Mutating a nanobody against ribosomal protein uL22

The target was the large ribosomal subunit protein uL22 from Acetivibrio thermocellus.

Target sequence: MLTKREKKELGIGKDQGKAILRYARISPRKVRIVLDLIKGKDIDEAYAILRYTPKAASSILFKLLKSAEANATNNNGLNRDNLYVAEAYADQGPTLKRILPRARGSADRIRKRTSHITLVVKERS

Starting nanobody, numbered sequentially along the chain: QLQLVESGGGLVQAGGSMRLSCAASRNIDTLRMGWHRQAPGKQRELVAKIGIVFPSYADSVKGRFTISRDNTKNTVYLQMNSLKVEDTAVYYCAARDALRKQEYWGQGTQVTVSS

In silico complex, binder last:
């Protein structure tokens, strides 16, 4: 059973399928390159683009798109034959910072950007 | 160019089962695959299709037919259970390449359901 907050975030009861992945271990810039390839595409075309695109973001987005499609059909009753990627965006998440100790009294800073990624699919009119 | 070859059709008694196969000449990983049928005197109709991830079905076959794909064998299947006389038709395999906007069709296989 989804919580009230989760239902609101996923847009349950709306004419869409929405999926969100928070704290993805990939920078917003890197994921946006691939998101731009799938914006506006029919869902089967979007899946095909992701399979042909050899980037780390592609596998992440493939899984997220599956969730958005399932939400569209299972939760909101949309026809999967007519779905397209209506929204595709990434927000900046926390930057993870690690300090790697060094023997010479200096320290390396390791900065790992994260992303909050949202995909929304809708039926074409 | 993609070639599709259907097999598995034939004569079956009502209530029986049959499995159709569609062998593709090339990789189908990025293709939407489907089955259509055409009964005598009727227009060709969609029976089932399977996108890269999920299947969908015509209402007349839901619960009785199952489409599946085996991308390692470049093959799509249609498992047909609880067959009815009205399922009698020529069944066609189809593929759509969404990236290239191309559709491909097989020659068809006859399915005949006798009472």
């Amino acid at each position: 059973m989804l919580t009230k907050r989760e239902k609101k975030e996923l847009g349950i009861g709306k004419d869409q399928g929405k999926a969100i992945l928070r704290y993805a271990r990939i920078s917003p810039r890197k994921v946006r390159i691939v998101l731009d390839l799938i914006k506006g595409k029919d869902i089967d075309e979007a899946y095909a683009i992701l399979r042909y695109t050899p980037k780390a973001a592609s596998s992440i987005l493939f899984k997220l798109l599956k969730s958005a499609e399932a939400n569209a059909t299972n939760n909101n009753g949309l026809n999967r034959d007519n779905l397209y990627v209506a929204e595709a965006y990434a927000d900046q998440g926390p930057t993870l910072k690690r300090i790697l100790p060094r023997a010479r009294g200096s320290a390396d800073r390791i900065r790992k950007r994260t992303s909050h990624i949202t995909l929304v699919v809708k039926e074409r009119s | 160019q993609l070639q599709l070859v259907e097999s598995g059709g034939g004569l079956v008694q009502a209530g029986g089962s049959m499995r159709l196969s569609c062998a593709a000449s090339r990789n189908i990983d990025t293709l939407r695959m489907g089955w259509h049928r055409q009964a005598p005197g009727k227009q060709r109709e969609l029976v089932a299709k399977i996108g890269i991830v999920f299947p969908s079905y015509a209402d007349s076959v839901k619960g009785r037919f199952t489409i599946s794909r085996d991308n390692t064998k470049n093959t799509v299947y249609l498992q047909m259970n609880s067959l009815k006389v009205e399922d009698t038709a020529v069944y066609y395999c189809a593929a759509r390449d969404a990236l290239r906007k191309q559709e491909y069709w097989g020659q068809g296989t006859q399915v005949t359901v006798s009472s």

All structures and binding effects described here were computed, so they are plausible estimates and not measurements.

The first step was I52N in CDR2, where the binder's Ile52 lay against the target's Tyr47, Ala48 and Phe62. The result was a predicted loss. The mutant could not be placed on the target with confidence, probably because a polar amide suits this hydrophobic patch poorly.

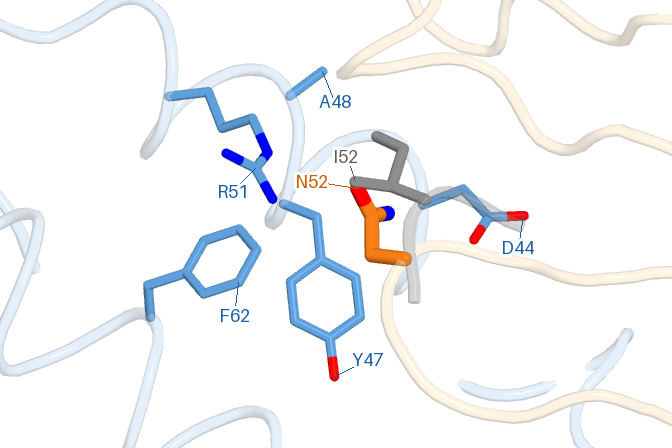
I52N near target Tyr47, Ala48 and Phe62, with the old side chain gray, the new one orange and target residues blue. Throughout, dashed lines are the polar contacts of just the one model drawn; some don't hold up in repeat predictions, and the text doesn't count them.

The next step, I52D, put aspartate in place of the same isoleucine. It also underperformed in silico, and the starting sequence remained the working design. Again no reliable binding mode emerged, consistent with the cost of burying a charge among nonpolar side chains.

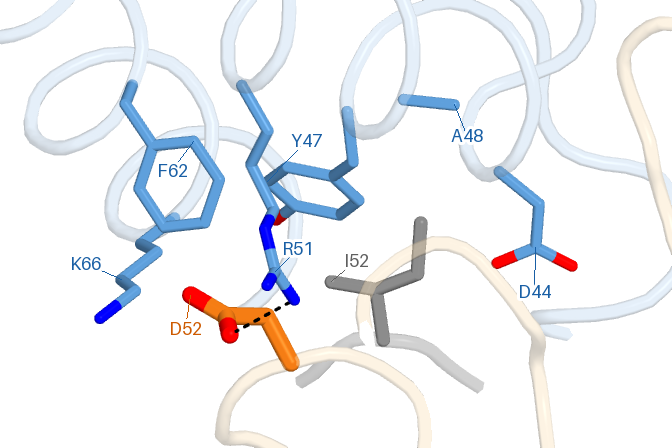
I52D near target Tyr47, Ala48 and Phe62.

In CDR3, A98L enlarged an alanine that touched the target's Glu45. This mutant was predicted to bind more tightly and became the working design. Leu98 reached Asp44 and Ala48 as well as Glu45. Covering more of this target helix apparently outweighed the packing lost between binder Thr30 and target Tyr52, and between binder Lys49 and target Asp81.

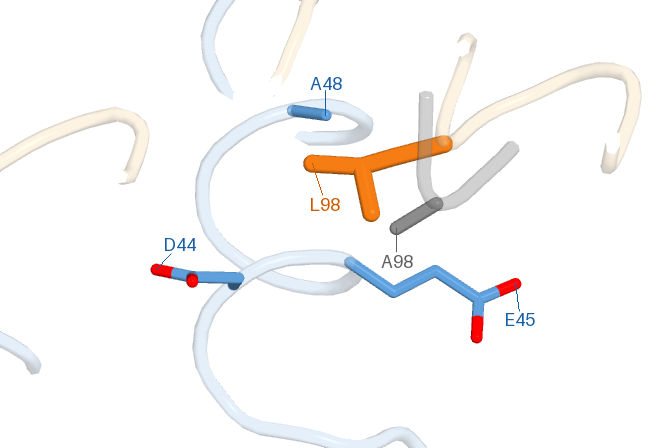
A98L beside target Asp44, Glu45 and Ala48.

L98V then shortened the leucine that spanned those three helix residues. Predicted binding was essentially unchanged, and leucine stayed. Val98 met target Asp44 and Glu45 but not Ala48, and some packing elsewhere was lost. New hydrogen bonds from CDR1 to target Arg51 and Tyr52 may have compensated.

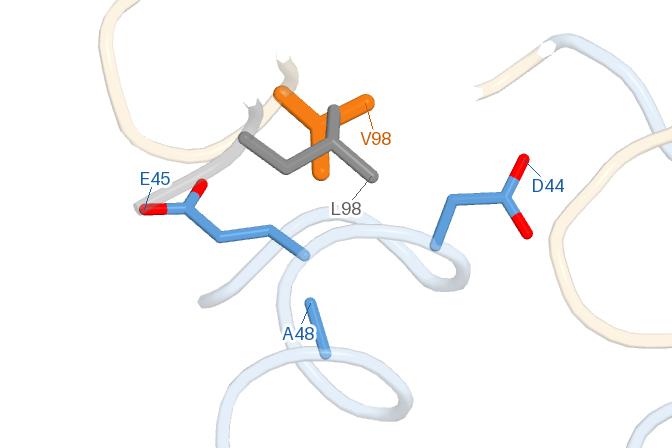
L98V beside target Asp44, Glu45 and Ala48.

In CDR1, R32K replaced an arginine that only grazed the target's Asp44 in the working design. The mutation was predicted to destabilize the complex and was dropped. Yet Lys32 formed a salt bridge with Asp44, so the contacts do not explain the result.

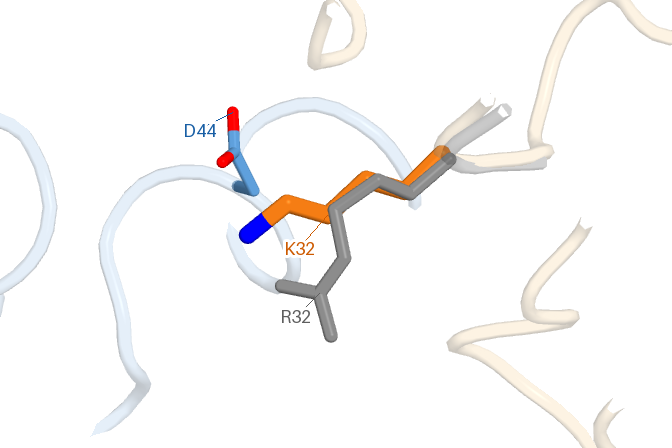
R32K next to target Asp44.

G51Y put an aromatic ring on a CDR2 glycine that made marginal contact with target Asp44. A large predicted loss followed, and glycine was retained. The mutant's position on the target was uncertain. There may be no room for a ring here, or the loop may need the backbone freedom of glycine.

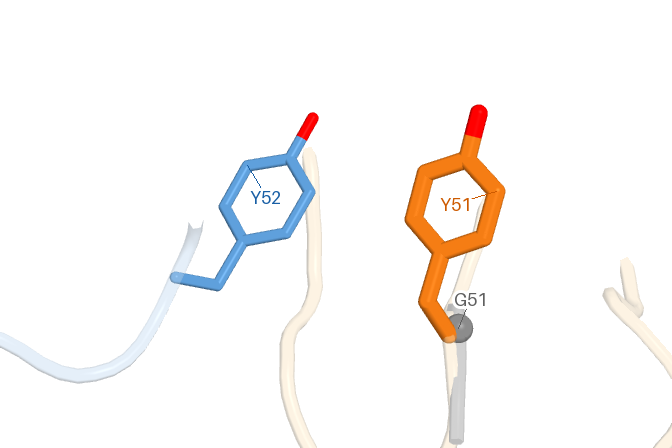
G51Y with target Tyr52, the previous binder overlaid on the new pose.

The next step combined F54Y in CDR2 with E103D in CDR3. Phe54 rested against the target's Glu69 and Arg80, while Glu103 had no lasting contact with the target. The double mutant outperformed the working design in silico and replaced it. Tyr54 kept the same two partners, and Asp103 stayed off the interface. A hydroxyl plausibly suits a ring with charged neighbors, but this step alone could not separate the two mutations.

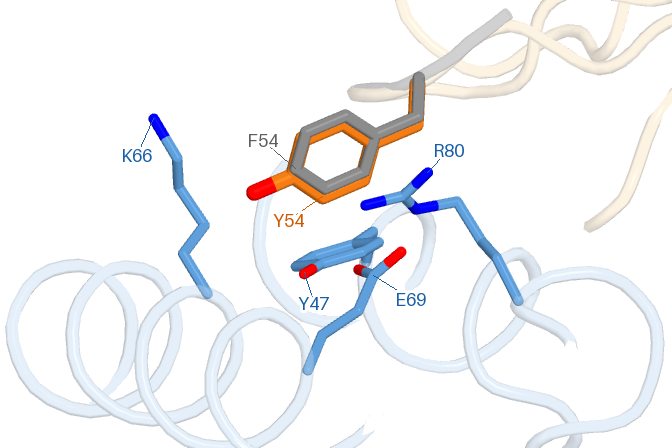
F54Y among target Tyr47, Lys66, Glu69 and Arg80.

V53W enlarged the CDR2 valine that nestled against target Tyr47, Phe62 and Lys66. The mutant was predicted to bind more weakly and was set aside. Trp53 kept those partners and added a hydrogen bond to Tyr47, but binder Tyr54 lost its packing with target Glu69, and binder Ser56 its hydrogen bond to target Asp81. The bulky indole probably displaced the rest of the loop.

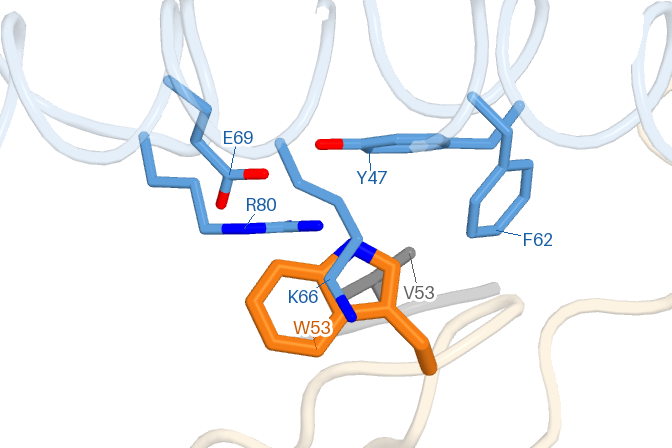
V53W among target Tyr47, Phe62 and Lys66.

L98F exchanged the CDR3 leucine, which now lay on target Asp44 and Ala48, for phenylalanine. This gave a predicted loss, so leucine remained. Phe98 touched Asp44 and Glu45, while binder Leu99 left target Ala48 and binder Lys101 lost its salt bridge to Glu45. The ring seems to have fitted at its neighbors' expense.

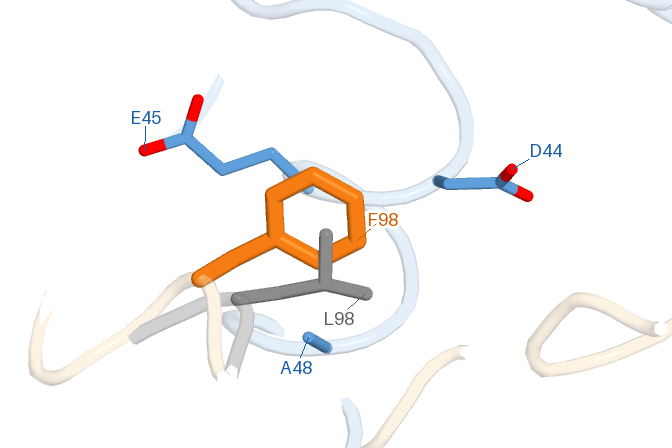
L98F beside target Asp44, Glu45 and Ala48.

K101N removed the charge of the CDR3 lysine that paired with target Glu45. The mutant performed about equally in silico and was not adopted. Asn101 made no persistent contact, while binder Asp29 gained a backbone hydrogen bond to target Arg51. That bond may have compensated, or the salt bridge may have been worth little, as is common near solvent.

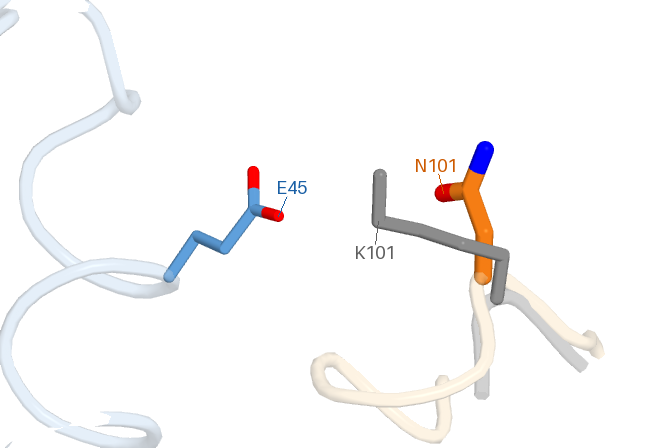
K101N near target Glu45.

V53F placed a phenyl ring where valine met target Tyr47, Phe62 and Lys66. The predicted loss was large, and valine stayed. No trustworthy arrangement of the complex was found. Together with the tryptophan result, this suggests a site too tight for aromatic side chains, however hydrophobic.

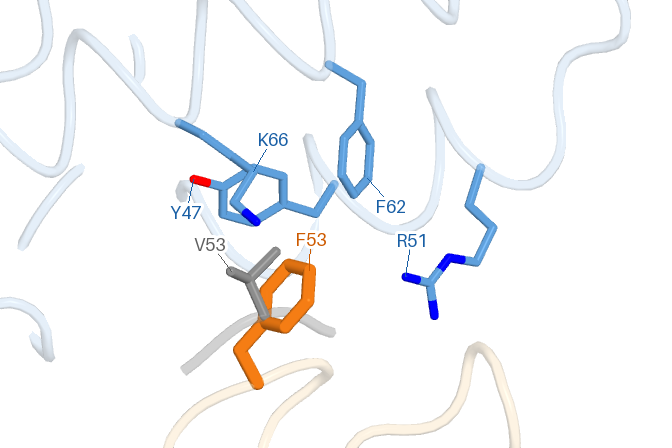
V53F among target Tyr47, Arg51, Phe62 and Lys66.

In CDR3, L99K changed a leucine that sat against target Ala48, Ile49 and Tyr52. The mutant was predicted to bind far more weakly and was discarded. Lys99 only brushed Tyr52, and binder Leu98 and Ile52 lost contact with target Ala48 and Arg51, respectively. A charged side chain probably could not settle on this nonpolar surface.

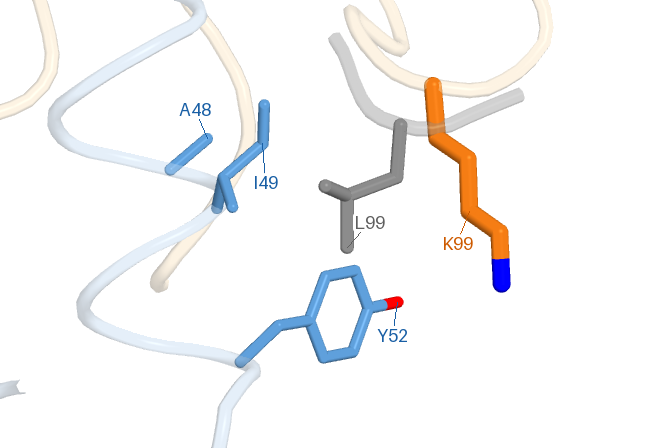
L99K with target Ala48, Ile49 and Tyr52.

L99Y offered tyrosine to the same three target residues. It underperformed by a wide margin in silico, leaving leucine in place. Tyr99 packed against target Tyr52 alone, and new contacts from binder Thr30 to that residue did not make up the difference. Both replacements gave up Ala48 and Ile49, which suggests that leucine's fit against them matters.

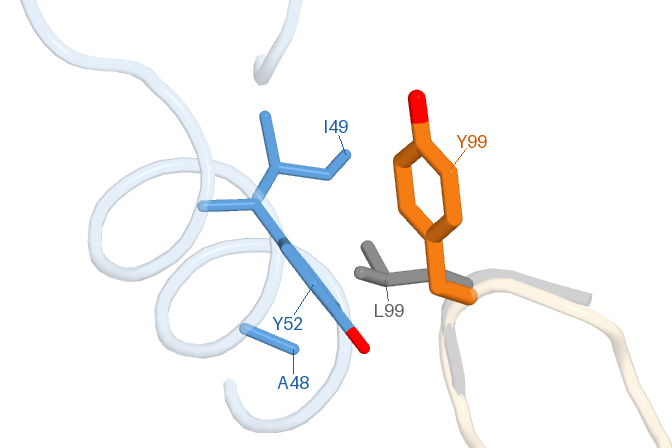
L99Y with target Ala48, Ile49 and Tyr52.

Y54F removed the hydroxyl from the ring lying on target Glu69 and Arg80, while keeping binder Asp103. The reversal was predicted to destabilize the complex, so tyrosine was kept. Phe54 held the same partners, but binder Ile52 lost its packing with target Arg51, and binder Val53 with target Lys66. This isolated a predicted benefit of the hydroxyl, which may help seat the whole loop.

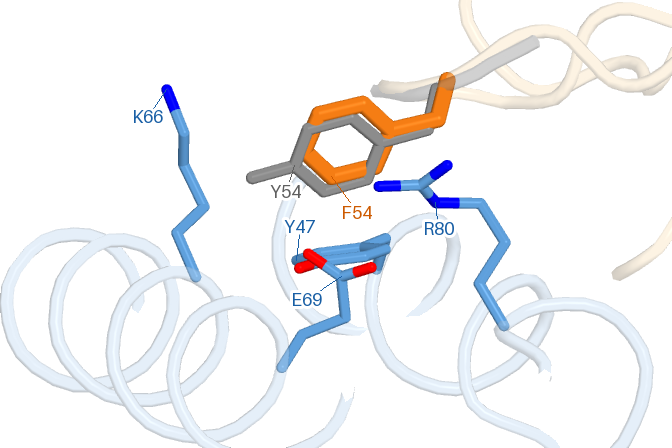
Y54F among target Tyr47, Lys66, Glu69 and Arg80.

In CDR1, L31I altered a leucine with no consistent target contact. It brought a slight predicted gain and entered the working design. Ile31 did not engage the target either, so any effect was presumably indirect, perhaps through loop shape.

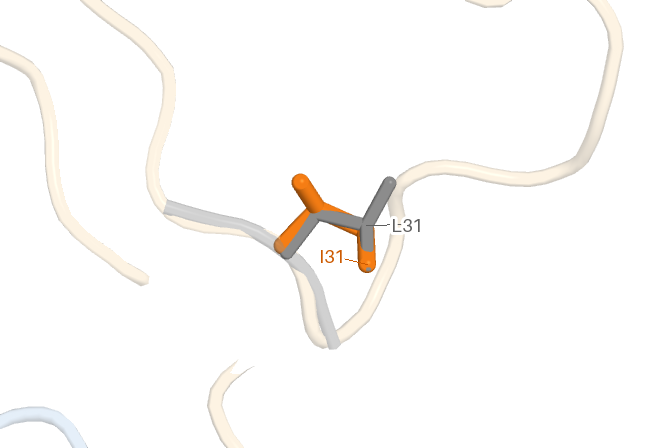
L31I, with no target residue near enough to be drawn.

Y54Q swapped the ring on target Glu69 and Arg80 for a flexible amide. The mutation was predicted to destabilize the complex severely and was rejected. Gln54 made a backbone hydrogen bond with Arg80 but no longer packed against either residue, and binder Ile52 lost target Arg51. Polarity alone apparently could not replace a broad aromatic surface.

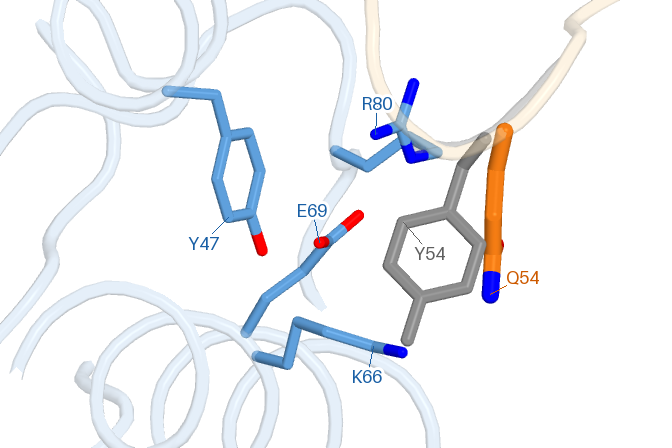
Y54Q among target Tyr47, Lys66, Glu69 and Arg80.

The best design overall carried L31I, F54Y, A98L and E103D. It far outperformed the starting nanobody in silico, although confidence in its predicted interface was moderate.

Final sequence: QLQLVESGGGLVQAGGSMRLSCAASRNIDTIRMGWHRQAPGKQRELVAKIGIVYPSYADSVKGRFTISRDNTKNTVYLQMNSLKVEDTAVYYCAARDLLRKQDYWGQGTQVTVSS

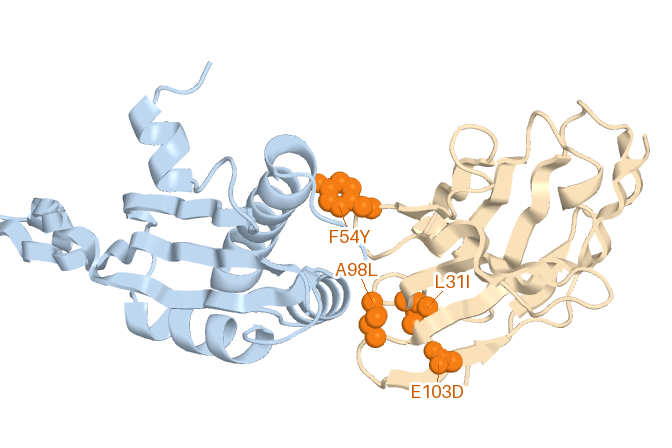
The final complex, with the target pale blue, the binder pale orange and the mutated side chains as orange spheres.

The predictions favor a binder that covers the target's helical surface around Tyr47, Ala48, Ile49 and Phe62 with branched aliphatic side chains: isoleucine at binder position 52, valine at 53, leucine at 99, and leucine or valine at 98. Position 54 is best served by an aromatic ring, preferably tyrosine, against target Glu69 and Arg80. Around this core, binder Arg32, Lys49 and Lys101 pair with target Asp44, Asp81 and Glu45, respectively. Arginine was preferred to lysine at 32, the charge at 101 appeared dispensable, and position 49 went untested. Away from the contacts, isoleucine at 31 was slightly favored. The predictions argue against small polar or acidic residues at 52, lysine at 99, glutamine at 54, and aromatic bulk at 51, 53, 98 or 99.